User: The target is YhcG N-terminal domain-containing protein.

Target sequence: MLDINFNQIIEMIEKRKNNAYRKVNEEMILLYLEVGKFLYELKENSNYGDKITTKASDFMKNNYPTIKGFTKRNIKRMIQFYSTYKEDEIATPLVTQLSWTNNLLILSGAKSKEERHFYLKLSIKNNYSKRELDRQVYFKI

Starting minibinder: SDDEIEIAITGEFEEELAEVIRNSPPEEAAANAREWFARFKEKYKDKGEVANDVLEPAELFMSHLLN

This is the structural model for those sequences.
């Protein structure tokens, strides 16, 4: 009467193989939010605009050249990412659970706070790949 | 557009890296990921400014994963 699905053991094995990946992804997203917040607040409290972005990028390149990921474009993304979700207590714990690609898709494709929350929750619940999330955002299915 | 290129390359990085990890025995995963990423960087090294910008956070991700 009771069906036993031993394929669940395979699912458990695959989940643990991805554990290091998921922890690094979470730390990277948190880093982006922290740097984004710091630079967003500097940008808001000064007349520098994109000069803050350039100054931060040049500092990293000149003083810490072995640390990658802080080009002007990437810093602008970190500021955008923070500014989009700042003071959003629903979204902030969700974005760290998504891949960077899926966060980028939602940033570019969703047009309201409500749409962003919808796609964040949908992606996490269904563990969407880039292709699946892109379809949901583009076609609103 | 530059955003479409960014998303496409970032997605490719994430999907292929996850596949390498999934298909590798635990004791080989780091070495296999390093070899794969060297080829991934070579694939995009002369593909323009946006591709280079995407390789930068990919390098940061890899340094955290492999250290």
């Amino acid at each position: 009467m009771l069906d036993i699905n031993f394929n669940q053991i395979i699912e458990m094995i695959e989940k643990r193989k991805n554990n290091a990946y998921r922890k690094v992804n979470e730390e990277m997203i948190l880093l982006y939010l922290e740097v984004g917040k710091f630079l967003y607040e500097l940008k808001e409290n000064s007349n520098y605009g994109d000069k803050i972005t350039t100054k931060a990028s040049d500092f990293m390149k000149n003083n810490y050249p072995t640390i990658k990921g802080f080009t002007k474009r990437n810093i602008k993304r970190m500021i955008q990412f923070y500014s989009t979700y700042k003071e959003d207590e629903i979204a902030t714990p969700l974005v760290t659970q998504l891949s960077w690609t899926n966060n980028l898709l939602i940033l570019s494709g969703a047009k309201s706070k409500e749409e962003r929350h919808f796609y964040l929750k949908l992606s996490i619940k269904n563990n969407y790949s880039k292709r699946e999330l892109d379809r949901q955002v583009y076609f609103k299915i | 557009s530059d955003d479409e290129i960014e998303i496409a390359i970032t997605g490719e990085f994430e999907e292929e890296l996850a596949e390498v990890i999934r298909n590798s025995p635990p004791e080989e995963a780091a070495a296999n990921a390093r070899e794969w990423f060297a080829r991934f960087k070579e694939k995009y090294k002369d593909k323009g400014e946006v591709a280079n910008d995407v390789l930068e956070p990919a390098e940061l991700f890899m340094s955290h994963l492999l250290n």

Advisor: All structures and binding outcomes here are predictions, unsupported by experiment.

User: What is the expected affinity change for the binder mutation Glu15Phe?

Advisor: None to speak of. Glu15, in helix 1, only grazes target Lys130, and phenylalanine finds no lasting contact. The starting design remains the current lead.

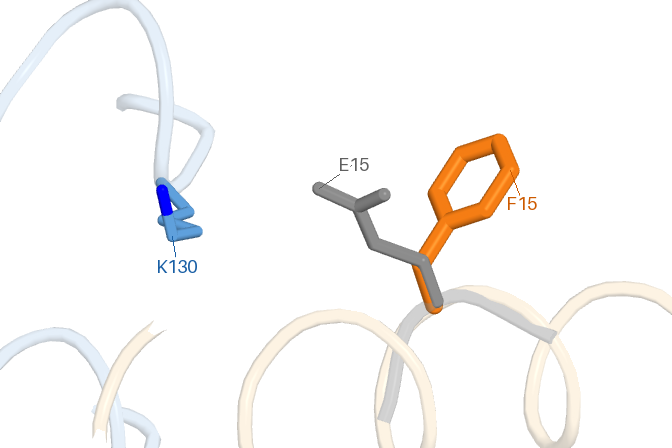
Glu15Phe beside target Lys130, with the old side chain gray, the new orange and target residues blue. Here and below, any dashes link polar atoms that lie close in one sampled model; only those that persist from model to model count as bonds in the text.

User: Does Phe61Tyr improve or worsen binding?

Advisor: It is predicted to worsen it. In helix 3, Phe61 rests against target Tyr21, Val24, Asn25 and Met28; tyrosine keeps only Val24 and Met28. Its added hydroxyl may fit this largely hydrophobic patch poorly.

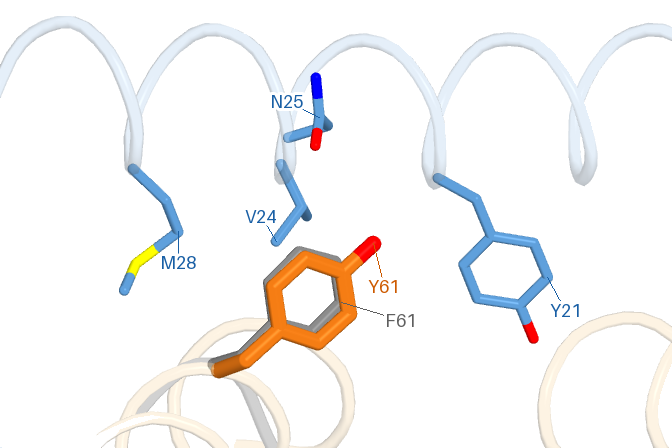
Phe61Tyr with target Tyr21, Val24, Asn25 and Met28.

User: Could Ile7Trp give a tighter hold?

Advisor: No, the modelled hold is far looser. Ile7, in helix 1, meets target Leu104, Leu105 and Lys130, whereas tryptophan meets Leu105 and Ser108. Binder Asp2 and Thr10 also lose backbone hydrogen bonds, suggesting that the bulky ring unsettles the helix's fit.

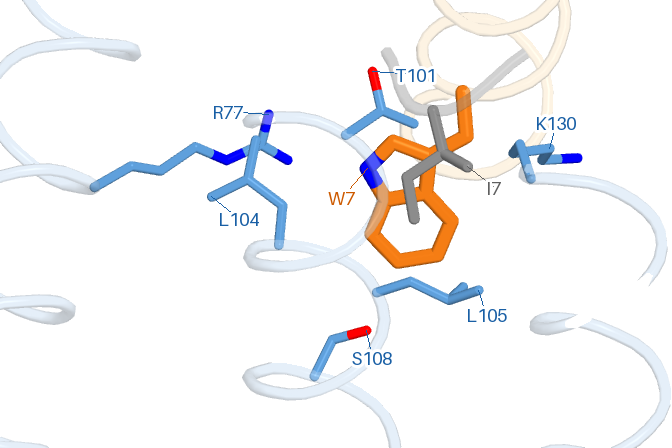
Ile7Trp with target Leu104, Leu105, Ser108 and Lys130.

User: True or false: relative to the current lead, Leu60Met would favor binding.

Advisor: False; predicted binding is about the same. Methionine keeps this helix 3 position's contacts with target Met28 and Phe70 and adds Leu31, but either hydrophobic side chain seems sufficient.

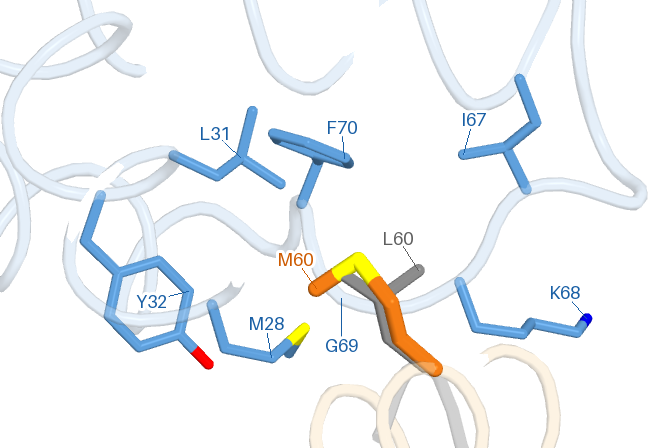
Leu60Met with target Met28, Leu31 and Phe70.

User: Suppose His64Leu were introduced. What would happen to binding?

Advisor: Little change is expected. His64, in helix 3, touches target Met28, and leucine also reaches Val24. Contacts lost elsewhere, with target Gly69 and Phe70, may offset that.

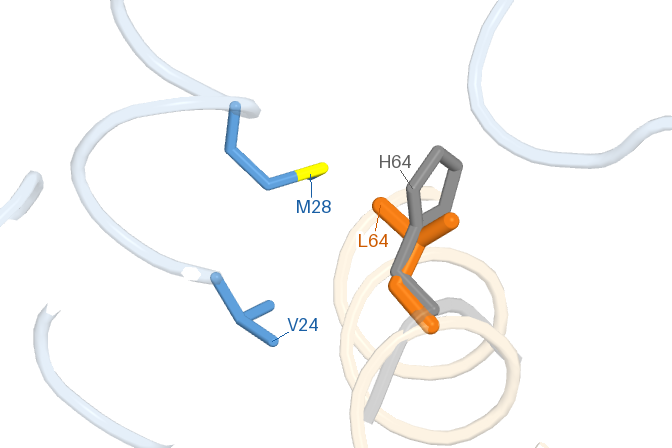
His64Leu with target Val24 and Met28.

User: Label the Ile9Leu candidate as gain, loss or neutral for binding.

Advisor: A predicted gain, making it the current lead. Neither side chain at this helix 1 position steadily touches the target, so the contacts don't explain the improvement.

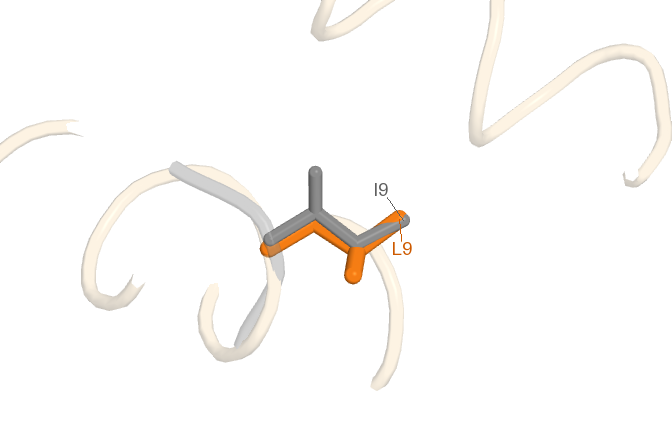
Ile9Leu, with no target residue close enough to draw.

User: What affinity change is expected from Ala29Asp?

Advisor: A large predicted decrease. Ala29, in helix 2, has no stable target contact. Aspartate forms a salt bridge with target Lys17, but the binder shifts and its Glu14 loses a hydrogen bond to target Ser99. The rearrangement may cost more than the charge pair provides.

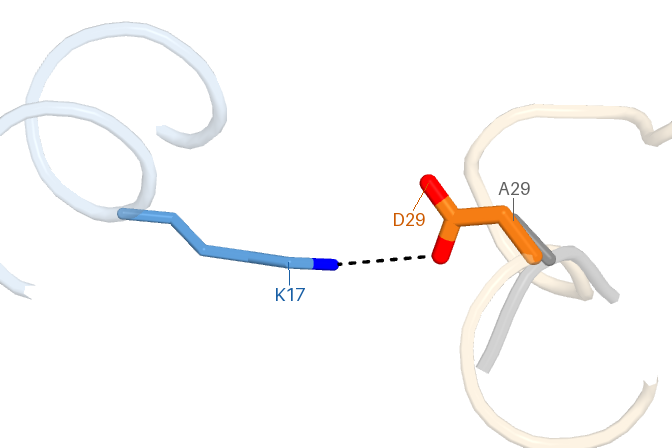
Ala29Asp near target Lys17, with the old binder laid onto the new pose.

User: Can you tell me whether Glu14Lys improves or worsens binding?

Advisor: It greatly worsens predicted binding. Glu14, in helix 1, hydrogen-bonds to target Ser99 and Thr101 and to the backbone of Trp100 and Thr101. With lysine, the binder cannot be placed reliably, probably because a positively charged amine cannot replace a carboxylate as a hydrogen-bond acceptor.

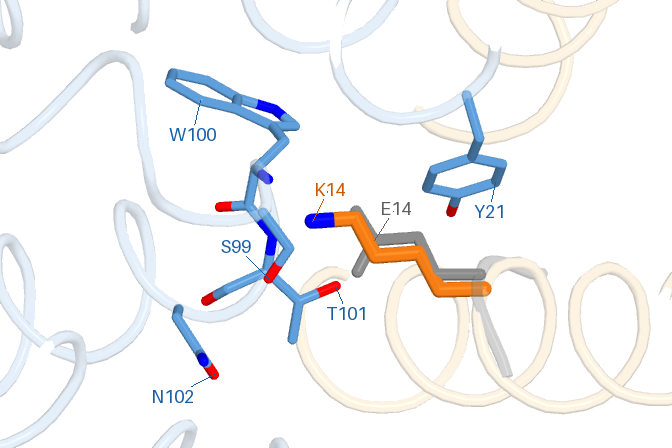
Glu14Lys laid onto the earlier pose, with target Ser99, Trp100 and Thr101.

User: Could Asp53Leu tighten the binder's hold?

Advisor: No, a much looser hold is predicted. Asp53, in helix 3, hydrogen-bonds to target Thr71, lies against Arg73 and makes a backbone hydrogen bond to Asn74. Leucine retains only the Arg73 contact, suggesting that the polar links matter.

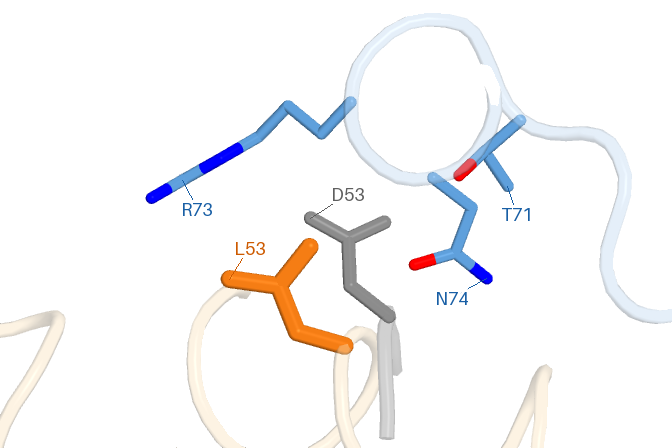
Asp53Leu with target Thr71, Arg73 and Asn74.

User: True or false: His64Phe would favor binding.

Advisor: False; computed binding hardly changes. In the current lead, histidine touches target Val24 and Met28. Phenylalanine touches Glu27, Met28 and Leu31 instead, apparently an even trade.

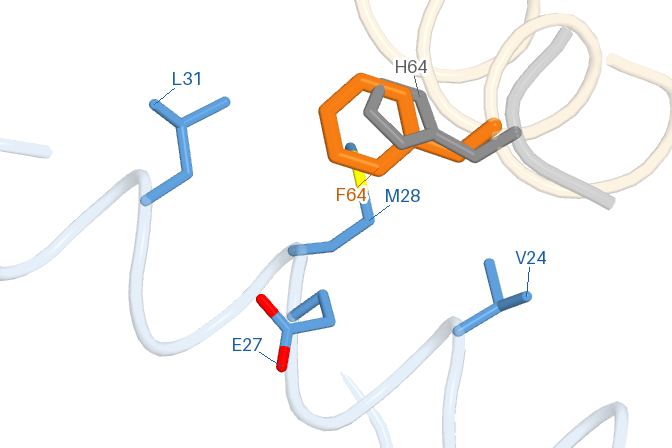
His64Phe with target Val24, Glu27, Met28 and Leu31.

User: Suppose the binder carried Asp53Phe. What would happen?

Advisor: Binding is expected to weaken. The ring keeps aspartate's contact with target Arg73 but loses the hydrogen bonds to Thr71 and Asn74, as leucine does. A new backbone hydrogen bond from binder Ser24 to target Lys17 seems insufficient compensation.

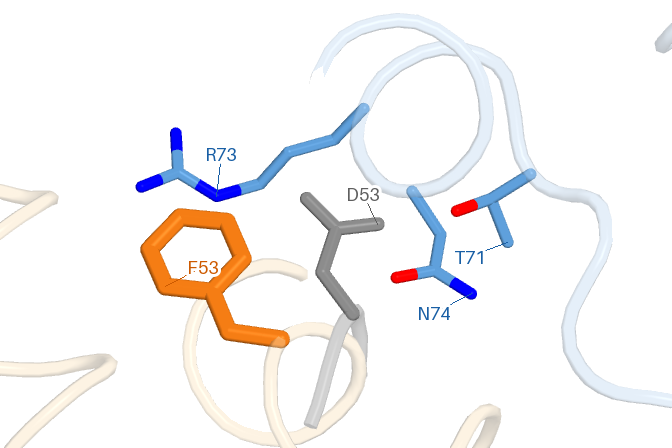
Asp53Phe with target Thr71, Arg73 and Asn74.

User: Is the Phe61His candidate a gain, a loss or neutral?

Advisor: Neutral, as modelled. Histidine keeps target Val24 and Met28 but gives up Tyr21 and Asn25, while binder Leu65 picks up target Tyr21. The same happens with tyrosine, so these changes alone cannot explain that candidate's decline; its greater size may matter.

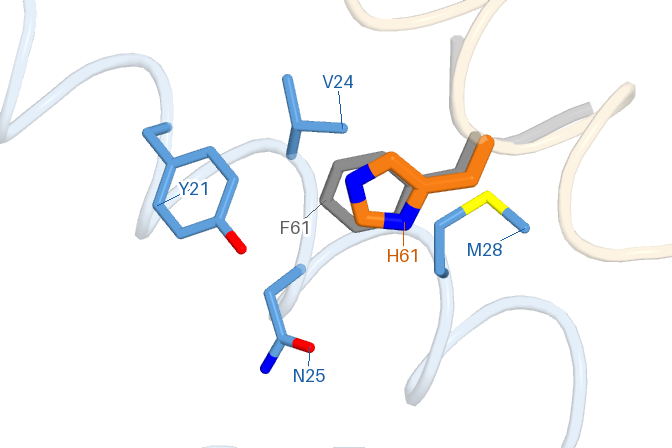
Phe61His with target Tyr21, Val24, Asn25 and Met28.

User: What is the expected affinity change for Pro57Leu?

Advisor: A predicted increase, so this candidate, which also carries Ile9Leu, becomes the current lead. Proline contacts target Gly69 and Asn74; leucine keeps both and reaches Tyr32 and Trp100. It plausibly fills hydrophobic space beside those rings, and replacing proline may also steady helix 3. Binder Thr10 now touches target Trp100, and binder Val50 meets target Arg73.

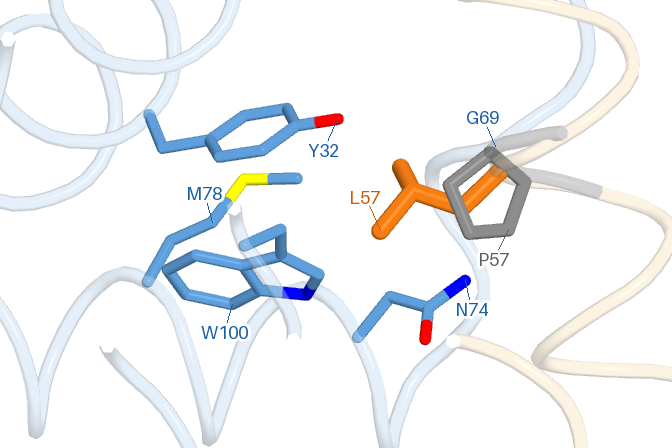
Pro57Leu with target Tyr32, Gly69, Asn74 and Trp100.

User: Does Val50Ala improve or worsen binding?

Advisor: Neither; the prediction is neutral. Shortening this helix 3 side chain removes its contact with target Arg73, while binder Asp2 regains a backbone hydrogen bond to that arginine. The valine contact appears dispensable.

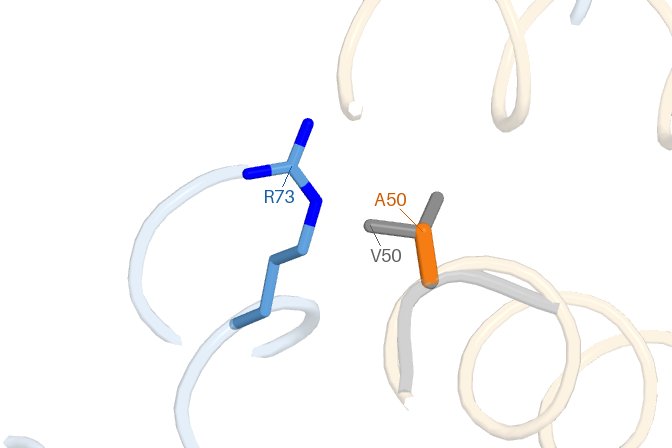
Val50Ala with target Arg73.

User: Could His64Phe give a tighter hold now that the binder has Leu57?

Advisor: No, the predicted hold stays similar. Histidine here touches only target Met28, and phenylalanine adds Glu27 without evident benefit.

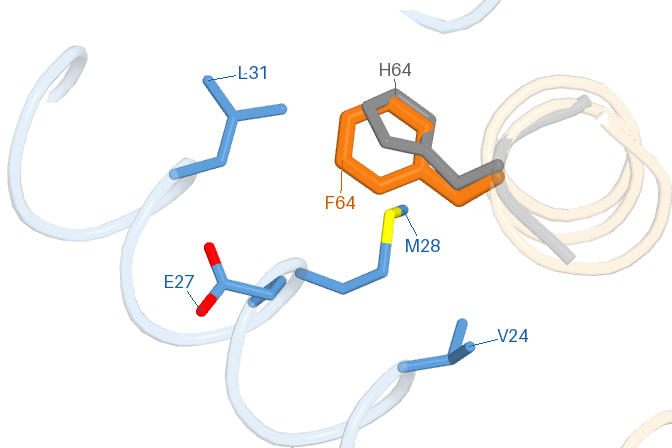
His64Phe with target Val24, Glu27, Met28 and Leu31.

User: True or false: Ala8Gln would favor binding.

Advisor: False; expected binding is essentially unaffected. Both residues merely brush target Lys130 from helix 1, so the longer polar side chain seems to find no useful partner.

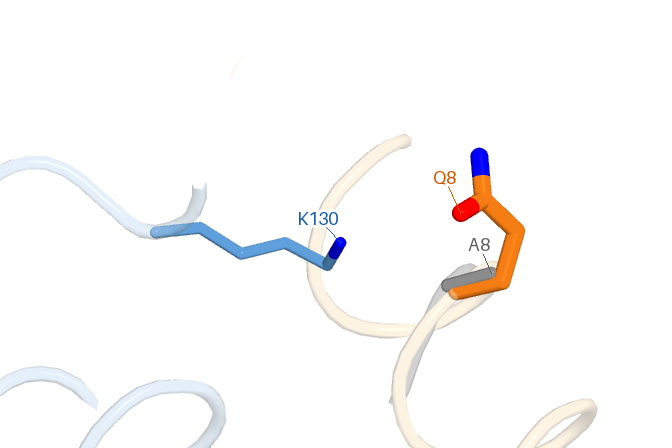
Ala8Gln with target Lys130.

User: Suppose Leu60Trp were introduced. How would binding respond?

Advisor: Little change is predicted. Tryptophan keeps leucine's contact with target Met28 and exchanges Phe70 for Leu31, while binder His64 moves from target Met28 to Val24. The site seems to accommodate extra bulk without rewarding it.

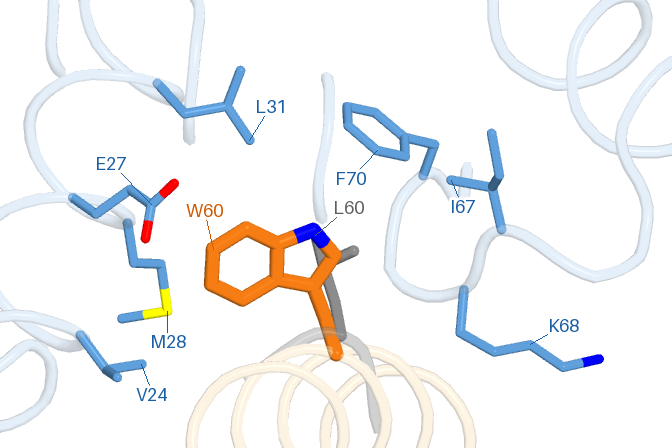
Leu60Trp with target Val24, Met28, Leu31 and Phe70.

User: Which design is best overall?

Advisor: The candidate carrying just Ile9Leu and Pro57Leu. Its interface is confidently modelled, and its predicted binding is far better than the starting design's.

Final sequence: SDDEIEIALTGEFEEELAEVIRNSPPEEAAANAREWFARFKEKYKDKGEVANDVLELAELFMSHLLN

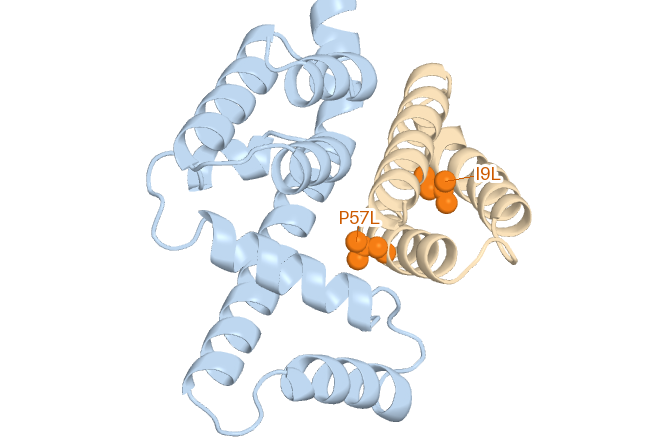
The final complex, with the target pale blue, the binder pale orange, and binder Leu9 and Leu57 as orange spheres.

User: What does this target want from a binder?

Advisor: The predictions favor polar anchors combined with well-fitted hydrophobic side chains on helices 1 and 3. Keep binder Glu14 for hydrogen bonds around target Ser99 to Thr101, and binder Asp53 for those with target Thr71 and Asn74. Binder Asp3 and Glu6 form salt bridges with target Arg73 and Arg77, though no mutation tests them.

For packing, the predictions favor binder Ile7 against target Leu104 and Leu105, binder Leu57 against target Tyr32 and Trp100, and phenylalanine or histidine at binder position 61 against target Val24 and Met28. Binder Leu9 is preferred for reasons the contacts leave open, while positions 8, 15, 50, 60 and 64 tolerate the replacements tried without benefit.

In the binder, the predictions argue against tryptophan at 7, charge reversal at 14, hydrophobic replacements at 53, tyrosine at 61, and aspartate at 29, whose new salt bridge comes with a shifted pose.